# Side-chain replacements in a nanobody designed against a phosphotransferase EIIB protein

The target was a phosphotransferase system EIIB component type 2/3 domain-containing protein from Clostridiaceae.

Target sequence: MYPKILLAAAAAEREGNMAEGKLILCVCGAGINTSLNAKNKISEYLASKGRSDVQVIHAMIGDIGPYKGRSNMVIVWMTQMDESYGAPGFKGLPFMIGSKKAKEELAGKIVEKLDEISVS

Starting nanobody sequence (numbered sequentially): QVQLVESGGGVVQAGGSLRLSCAASGSDLSIELMAWYRQAPGNVRRLVAAINMEDGRTNYEDSVRGRFTISRDNAENTVSLQMNSLKPEDTAIYYCNVYIPEDPDGPMPLSWGQGTQVTVSS

Backbone model:
Amino acid sequence: MYPKILLAAAAAEREGNMAEGKLILCVCGAGINTSLNAKNKISEYLASKGRSDVQVIHAMIGDIGPYKGRSNMVIVWMTQMDESYGAPGFKGLPFMIGSKKAKEELAGKIVEKLDEISVS
Amino acid sequence: QVQLVESGGGVVQAGGSLRLSCAASGSDLSIELMAWYRQAPGNVRRLVAAINMEDGRTNYEDSVRGRFTISRDNAENTVSLQMNSLKPEDTAIYYCNVYIPEDPDGPMPLSWGQGTQVTVSS
């Protein structure tokens, strides 16, 4: 069982190194609730797997321009996906209303893809 | 491949109601989630309402909560969106979409239908 104090310390350290580390970006169109929900669920998954090396953030679609071109990033779309953005992406709908199993499977695939692209 | 047909749109006055319907078809469908999206001119498609086809749990965008109701018919692989107390800002093309567990990476959904136009006049 991972102590919450260790998780908080790891998250603070990861924020200080955000530009070089692995990133999962959750994106919504209006209102931040859907992307925040996805961020929270993915963060819970990462904690359960002891992954302190991955940062998860959420943003509205109008604010994601600065992340374009970043390596070591996977994007989770709560809106329609924008393939022209160029980052590997996933549909995030299961984080809103999917089963516990569906959410865990999706989070696992997201992290697997992030790890895959981070070694190339 | 999943085919989606949206229907039920139209022109109504503010305060009015419409009921949208979406039928999903295709061989061996195992649809877990169905959802309604809408797209106003110049904007991306945004989630409006979603339903878990297995257990019936629902989720709504805040701006439609209490006014819109999503419901399901598992035998027909259909969902409906009852839209009450319509406002001009609800004017959009409404699309449905599905989540099938065997589609893990989710390329840009090629299964979007033509959508159904809802126009709310003030």

All structures and binding outcomes below were predicted by computer, and none was measured.

## The target's L93–G98 patch

The first mutant, L33S+R57F, was predicted to bind the target worse than the starting design. Binder L33, in CDR1, had rested against target L93, P94, I97 and G98, while binder R57, in CDR2, had hydrogen-bonded to the backbone of target I97 and G98. The mutant could not be placed reliably on the target. Serine offers little to a nonpolar patch and phenylalanine cannot make arginine's hydrogen bonds, but the two effects were not separated. The starting design remained the current lead.

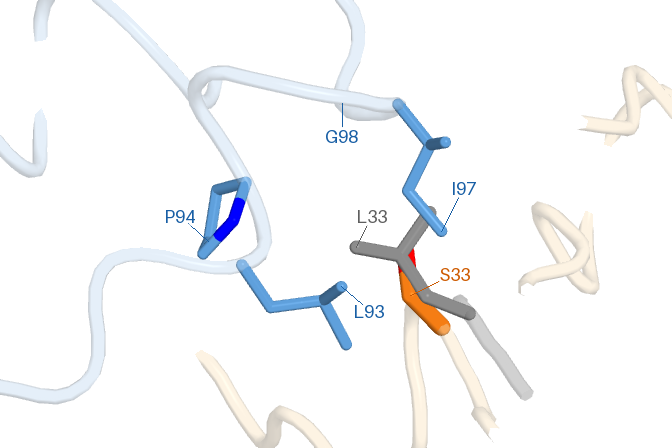
Binder L33S, with the old side chain in gray, the new one in orange, and target L93, P94, I97 and G98 in blue. Each close-up shows one of several predicted models, with close polar atoms joined by dashes; the text follows the consensus of the predictions, so the two can differ.

Under N52I, the predicted affinity moved downward. Binder N52, in CDR2, had formed a hydrogen bond to the backbone of target I97, and with isoleucine the binding geometry became uncertain. A branched hydrocarbon may have fitted poorly beside that polar backbone. The replacement was not kept.

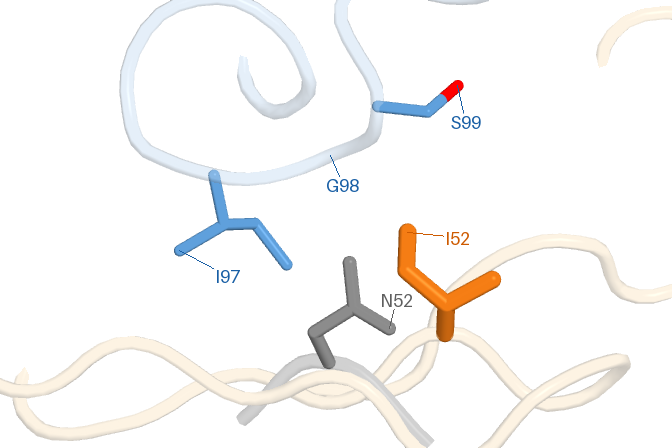
Binder N52I beside target I97, G98 and S99.

The binder bearing Y99L was modelled as engaging the target less tightly than the current lead. Binder Y99, in CDR3, had lain against target P94, whereas the leucine mutant gave no dependable complex. Aromatic rings often stack favorably on proline, and leucine probably could not supply the same flat surface. Tyrosine was retained.

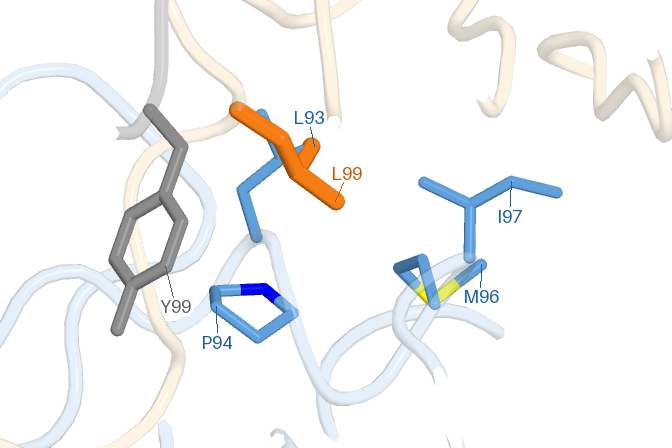
Binder Y99L, superposed near target L93, P94, M96 and I97.

Next to the current lead, the L33F+A35F mutant was predicted to bind worse. Both CDR1 positions had touched target L93, with binder L33 also reaching target P94, I97 and G98. No well-defined arrangement emerged for the mutant. Although phenylalanine matches the nonpolar character of the patch, two rings may have exceeded the space available. Neither was tested alone, and both were dropped.

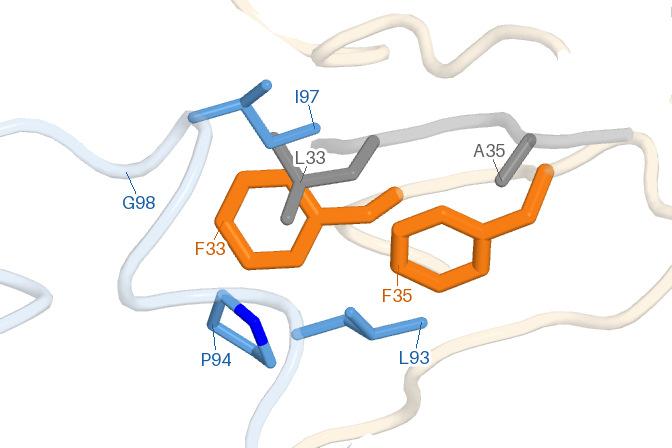
Binder L33F+A35F with target L93, P94, I97 and G98.

## The binder's CDR2 and CDR3 loops

Under N52S+D105E, the computed affinity moved sharply upward. Binder S52 only grazed target I97, giving up the hydrogen bond made by asparagine. In CDR3, binder D105 had lain marginally against target G89 and F90, and its successor E105 lightly touched target F90 and K113. Elsewhere, binder N59 gained a hydrogen bond to the backbone of target M96, and binder framework residue V44 met target G29.

The smaller serine may have let CDR2 settle more closely, and the longer glutamate may have brought its negative charge nearer the target lysine. The gain could not be assigned to either replacement alone. The double mutant became the current lead.

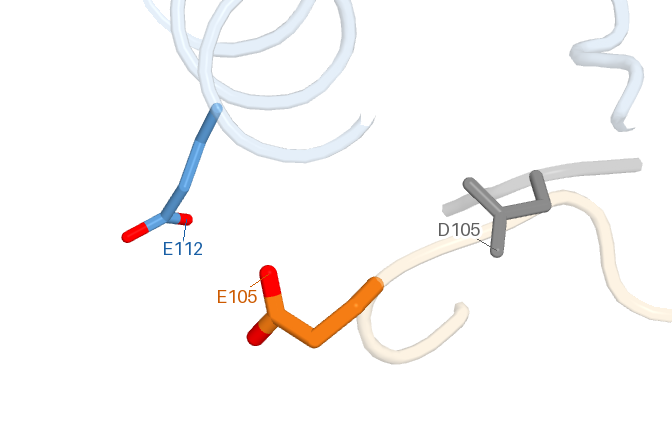
Binder D105E, superposed near target E112.

The binder bearing S52Y was predicted to engage the target far less tightly than the current lead. Serine had made only a glancing contact with target I97, yet tyrosine left the complex without a trustworthy geometry. Together with the isoleucine result, this suggested that binder position 52 had little room for a bulky side chain. Serine was kept.

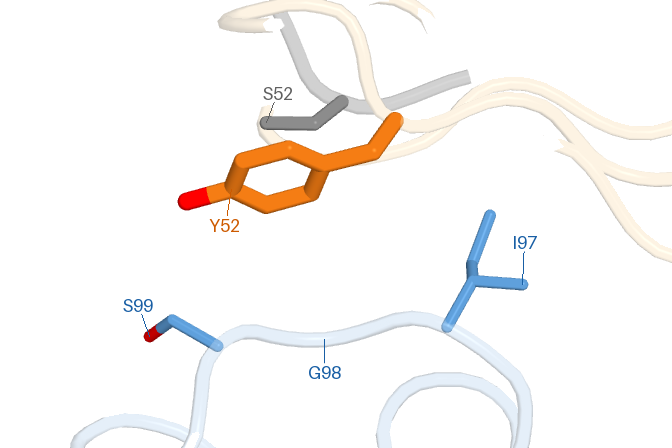
Binder S52Y beside target I97, G98 and S99.

Compared with the current lead, the N59D+P101V mutant was expected to bind far worse. Binder N59 had hydrogen-bonded to the backbone of target M96 and leaned on target I97, while the backbone of binder P101, in CDR3, had bonded to target K109. The mutant's placement was too uncertain to read new contacts. Aspartate may have put an unsatisfied charge against the patch, and valine may have loosened a loop that proline had restrained. Either could have caused the loss, and neither was carried forward.

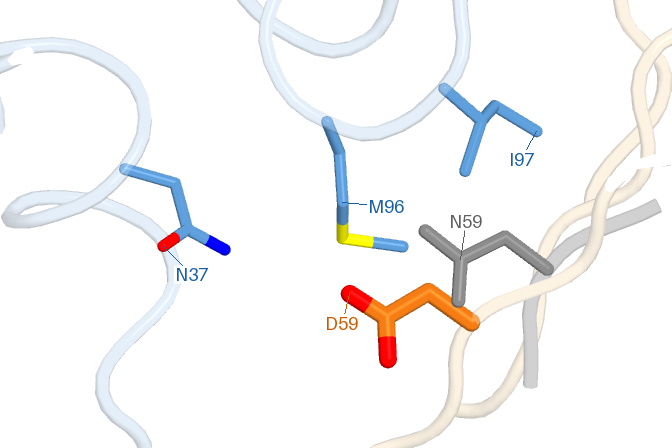
Binder N59D with target N37, M96 and I97.

Under L110D, the predicted affinity rose. Neither leucine nor aspartate at this CDR3 position held a persistent contact with the target, so direct contacts did not explain the result. Nearby, however, binder framework residue W112 came to rest against target Q80. The replacement may have acted indirectly, by adjusting the base of the loop. This mutant became the current lead.

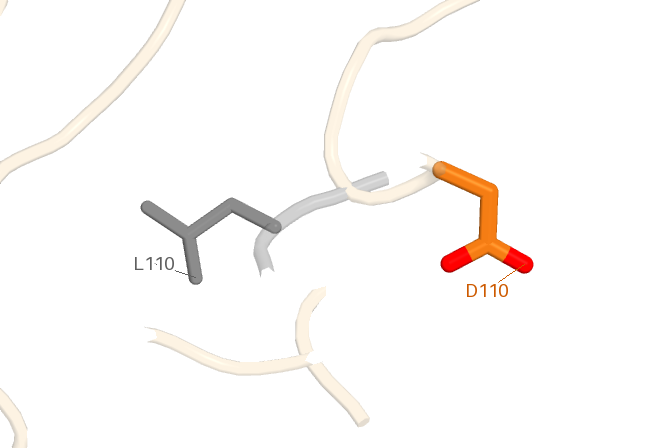
Binder L110D in superposition, with no target residue close enough to be drawn.

The binder bearing D110Y was computed to engage the target less tightly than the current lead. Tyrosine brushed target K91, where aspartate had made no lasting contact. Since aspartate had now outperformed both leucine and tyrosine, a small acidic residue appeared to suit this position better than a large, more hydrophobic one, perhaps through longer-range attraction to the lysine. Aspartate stayed.

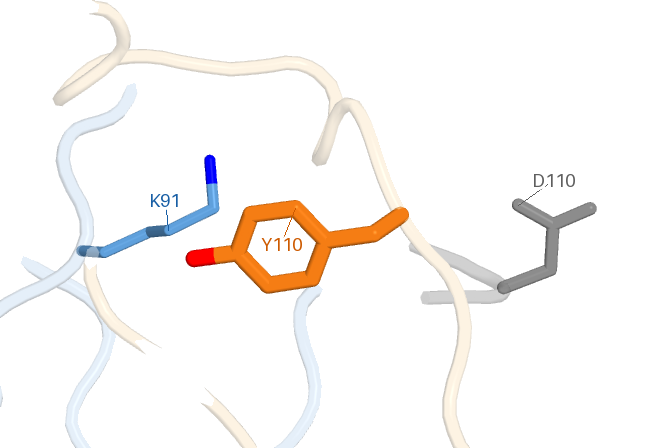
Binder D110Y, superposed near target K91.

## Contacts around target I97 and K91

The R57K mutant was predicted to bind about as well as the current lead. Binder R57 had hydrogen-bonded to the backbone of target I97 and G98, whereas lysine only skimmed target I97. Those hydrogen bonds therefore seemed to add little, at least when a long, positively charged side chain remained. The current lead kept its arginine.

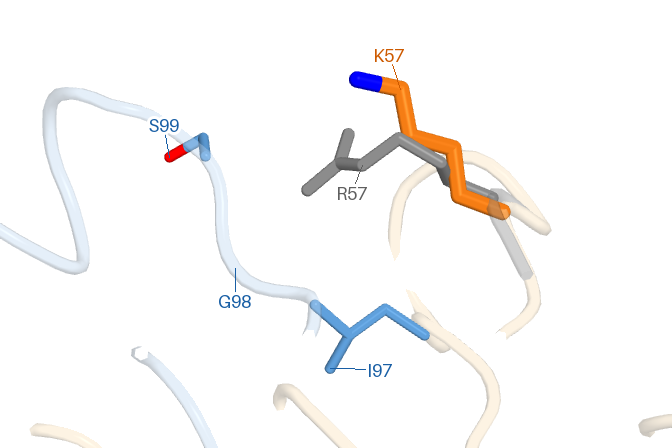
Binder R57K with target I97, G98 and S99.

Under T58S, the modelled affinity moved downward. Both residues at this CDR2 position made only slight contact with target I97, but the surrounding interface shifted. Binder R57 lost its hydrogen bond to target G98, while binder R45 gained a backbone-to-backbone bond with target Q80, and binder R46 and N59 met target G29 and M96, respectively.

These changes did not clearly explain the decline, since R57K had lost the same bond without evident cost. The branched threonine may have helped hold the local backbone in shape, and it was retained.

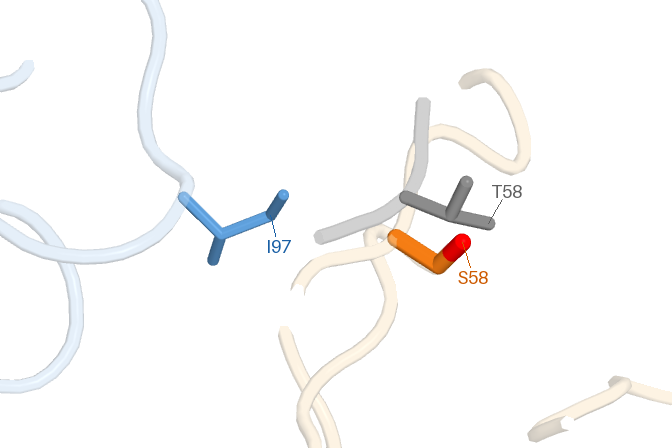
Binder T58S beside target I97.

The binder bearing P109G was predicted to engage the target more tightly than the current lead. Binder P109, in CDR3, had sat against target E83, and glycine instead formed a hydrogen bond from its backbone to target K91. Proline restricts backbone angles and lacks an amide hydrogen, so glycine plausibly freed the loop to adopt a geometry suited to that bond. This mutant became the current lead.

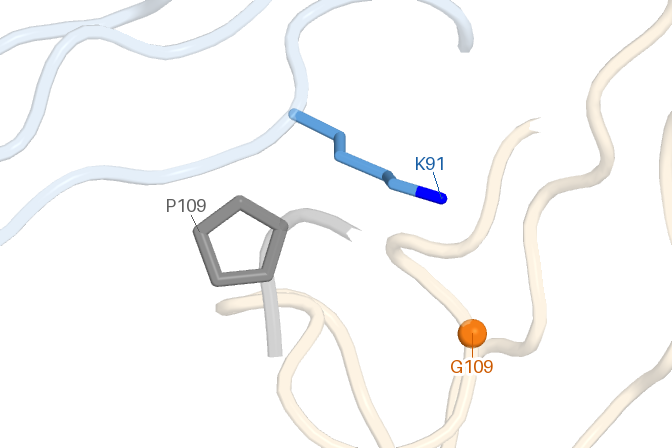
Binder P109G, superposed near target K91.

Next to the current lead, the R57M+Y99R mutant was computed to bind far worse. Binder R57 had bonded to the backbone of target I97 and G98, and binder Y99 had lain against target K91 and P94. No reliable complex was obtained after the change. Arginine at position 99 removed the aromatic ring and may have been repelled by the target lysine. That reading agreed with Y99L, although a contribution from the methionine could not be excluded. Both replacements were discarded.

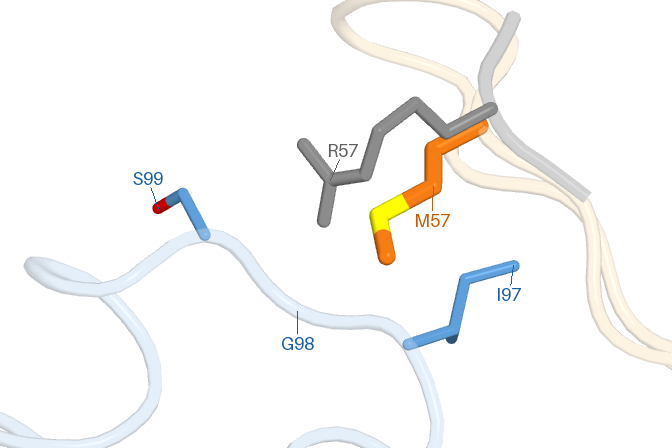
Binder R57M, superposed near target I97, G98 and S99.

## CDR2 against target M96 and I97

Under I51V+R57K, the predicted affinity was essentially unmoved. Binder position 51 stayed at the fringe of target I97 with either side chain, and lysine at position 57 again exchanged the hydrogen bonds to target I97 and G98 for a faint contact with target I97. Because R57K had been neutral in an earlier background, the shorter valine also appeared to be tolerated. The current lead was unchanged.

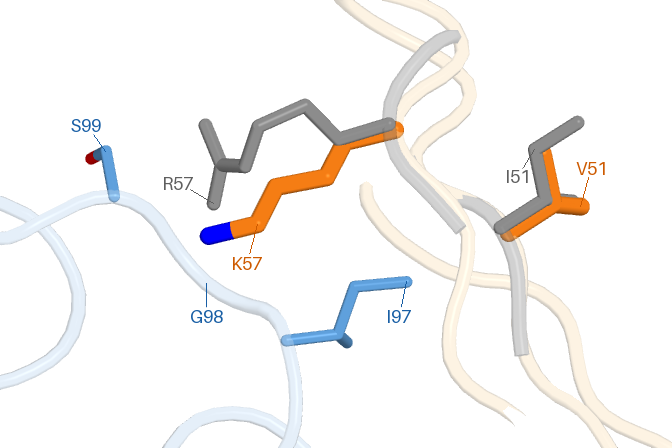
Binder I51V+R57K with target I97, G98 and S99.

The binder bearing S52D+N59G was expected to engage the target far less tightly than the current lead. Binder D52, like serine, scarcely reached target I97. Glycine at binder position 59 lost both the hydrogen bond to target M96 and the close contact with target I97, keeping only a light touch on each. A backbone bond gained between binder R45 and target Q80 did not compensate. A gap left by glycine or the added charge at position 52 could have been responsible, and the pair was not kept.

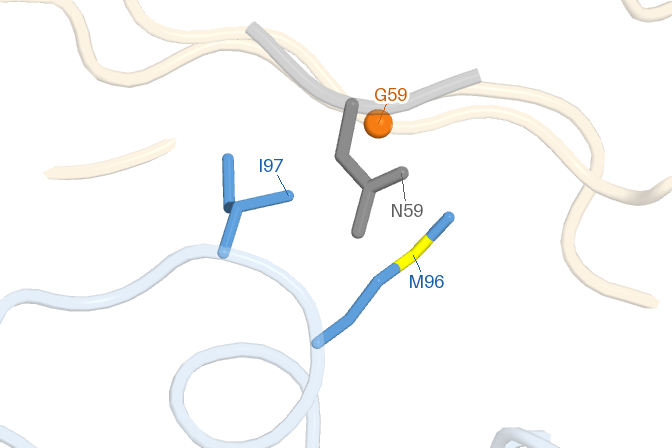
Binder N59G beside target M96 and I97.

The N59V mutant and the current lead were predicted to bind about equally well. Valine could not form the hydrogen bond to the backbone of target M96, but it preserved the contact with target I97. Covering that isoleucine may thus have mattered more than the bond, or better nonpolar contact may have offset its loss. Either reading was compatible with the paired mutants that carried glycine or aspartate here. Asparagine remained in the current lead.

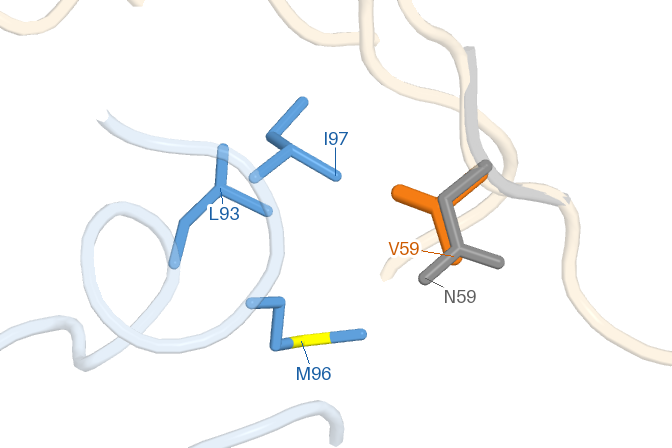
Binder N59V, superposed near target L93, M96 and I97.

Under A50Y, the computed affinity fell steeply. Binder A50 had fitted against target I97, and tyrosine extended across target L93, M96 and I97. Its neighbors lost contacts in exchange: binder framework residue L47 parted from target M96, and binder N59 lost both its bond to target M96 and its contact with target I97. The large ring probably acted as a wedge in an already close-fitting region. Alanine was retained.

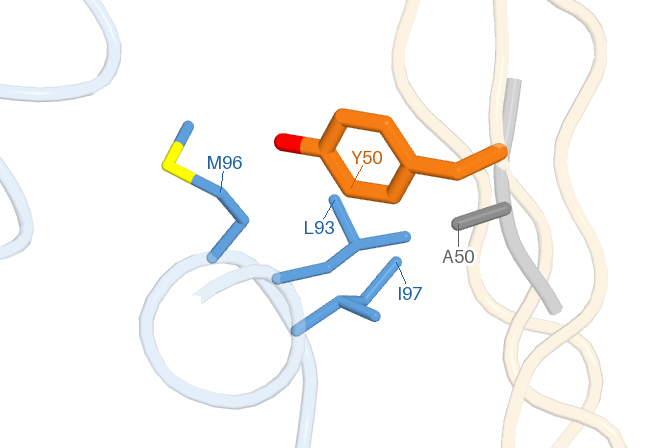
Binder A50Y with target L93, M96 and I97.

## The interface as a whole

The best design overall carried N52S+D105E+P109G+L110D. It was predicted to bind far better than the starting nanobody, and its interface was modelled with confidence.

Final nanobody sequence: QVQLVESGGGVVQAGGSLRLSCAASGSDLSIELMAWYRQAPGNVRRLVAAISMEDGRTNYEDSVRGRFTISRDNAENTVSLQMNSLKPEDTAIYYCNVYIPEDPEGPMGDSWGQGTQVTVSS

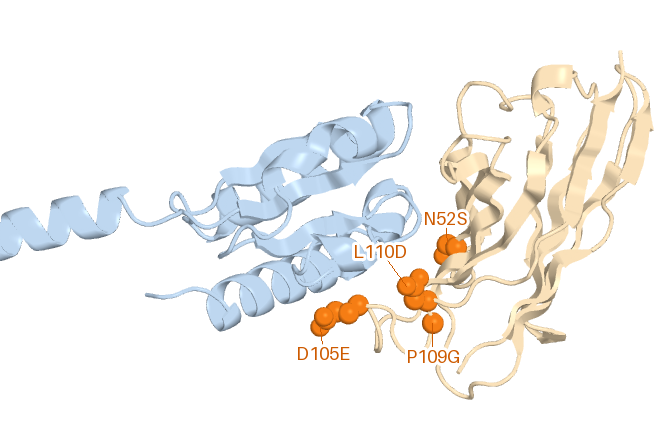
The final complex, with the target in pale blue, the binder in pale orange, and side chains that differ from the start as orange spheres.

The predictions favored a close, largely nonpolar fit over target L93, P94, M96 and I97. Binder L33, A35, L47 and A50 supplied leucines and small alanines there, while the aromatic ring of binder Y99 covered target P94 and K91. Binder position 59 accepted asparagine or valine, both of which lay against target I97. The best design had a small serine at binder position 52, position 57 accepted arginine or lysine, and threonine was preferred to serine at position 58.

Around target K91, K109 and K113, the predictions favored backbone hydrogen bonds and acidic side chains from CDR3. In the final complex, target K91 bonded to binder N97 and to the backbones of binder V98, P104 and G109, and it also contacted binder D110. The backbone of binder P101 bonded to target K109, and binder E105 formed a salt bridge with target K113. Binder framework residues V44, R45, R46 and W112 extended the interface over target A30, I61, T79 and Q80.

The predictions disfavored bulky side chains at binder positions 50 and 52, leucine in place of the ring at 99, proline relative to glycine at 109, and leucine or tyrosine at 110. With less certainty, because the evidence came from paired replacements, they also argued against serine at 33, phenylalanines at 33 and 35, nonpolar residues at 57, aspartate at 52 or 59, glycine at 59, arginine at 99 and valine at 101.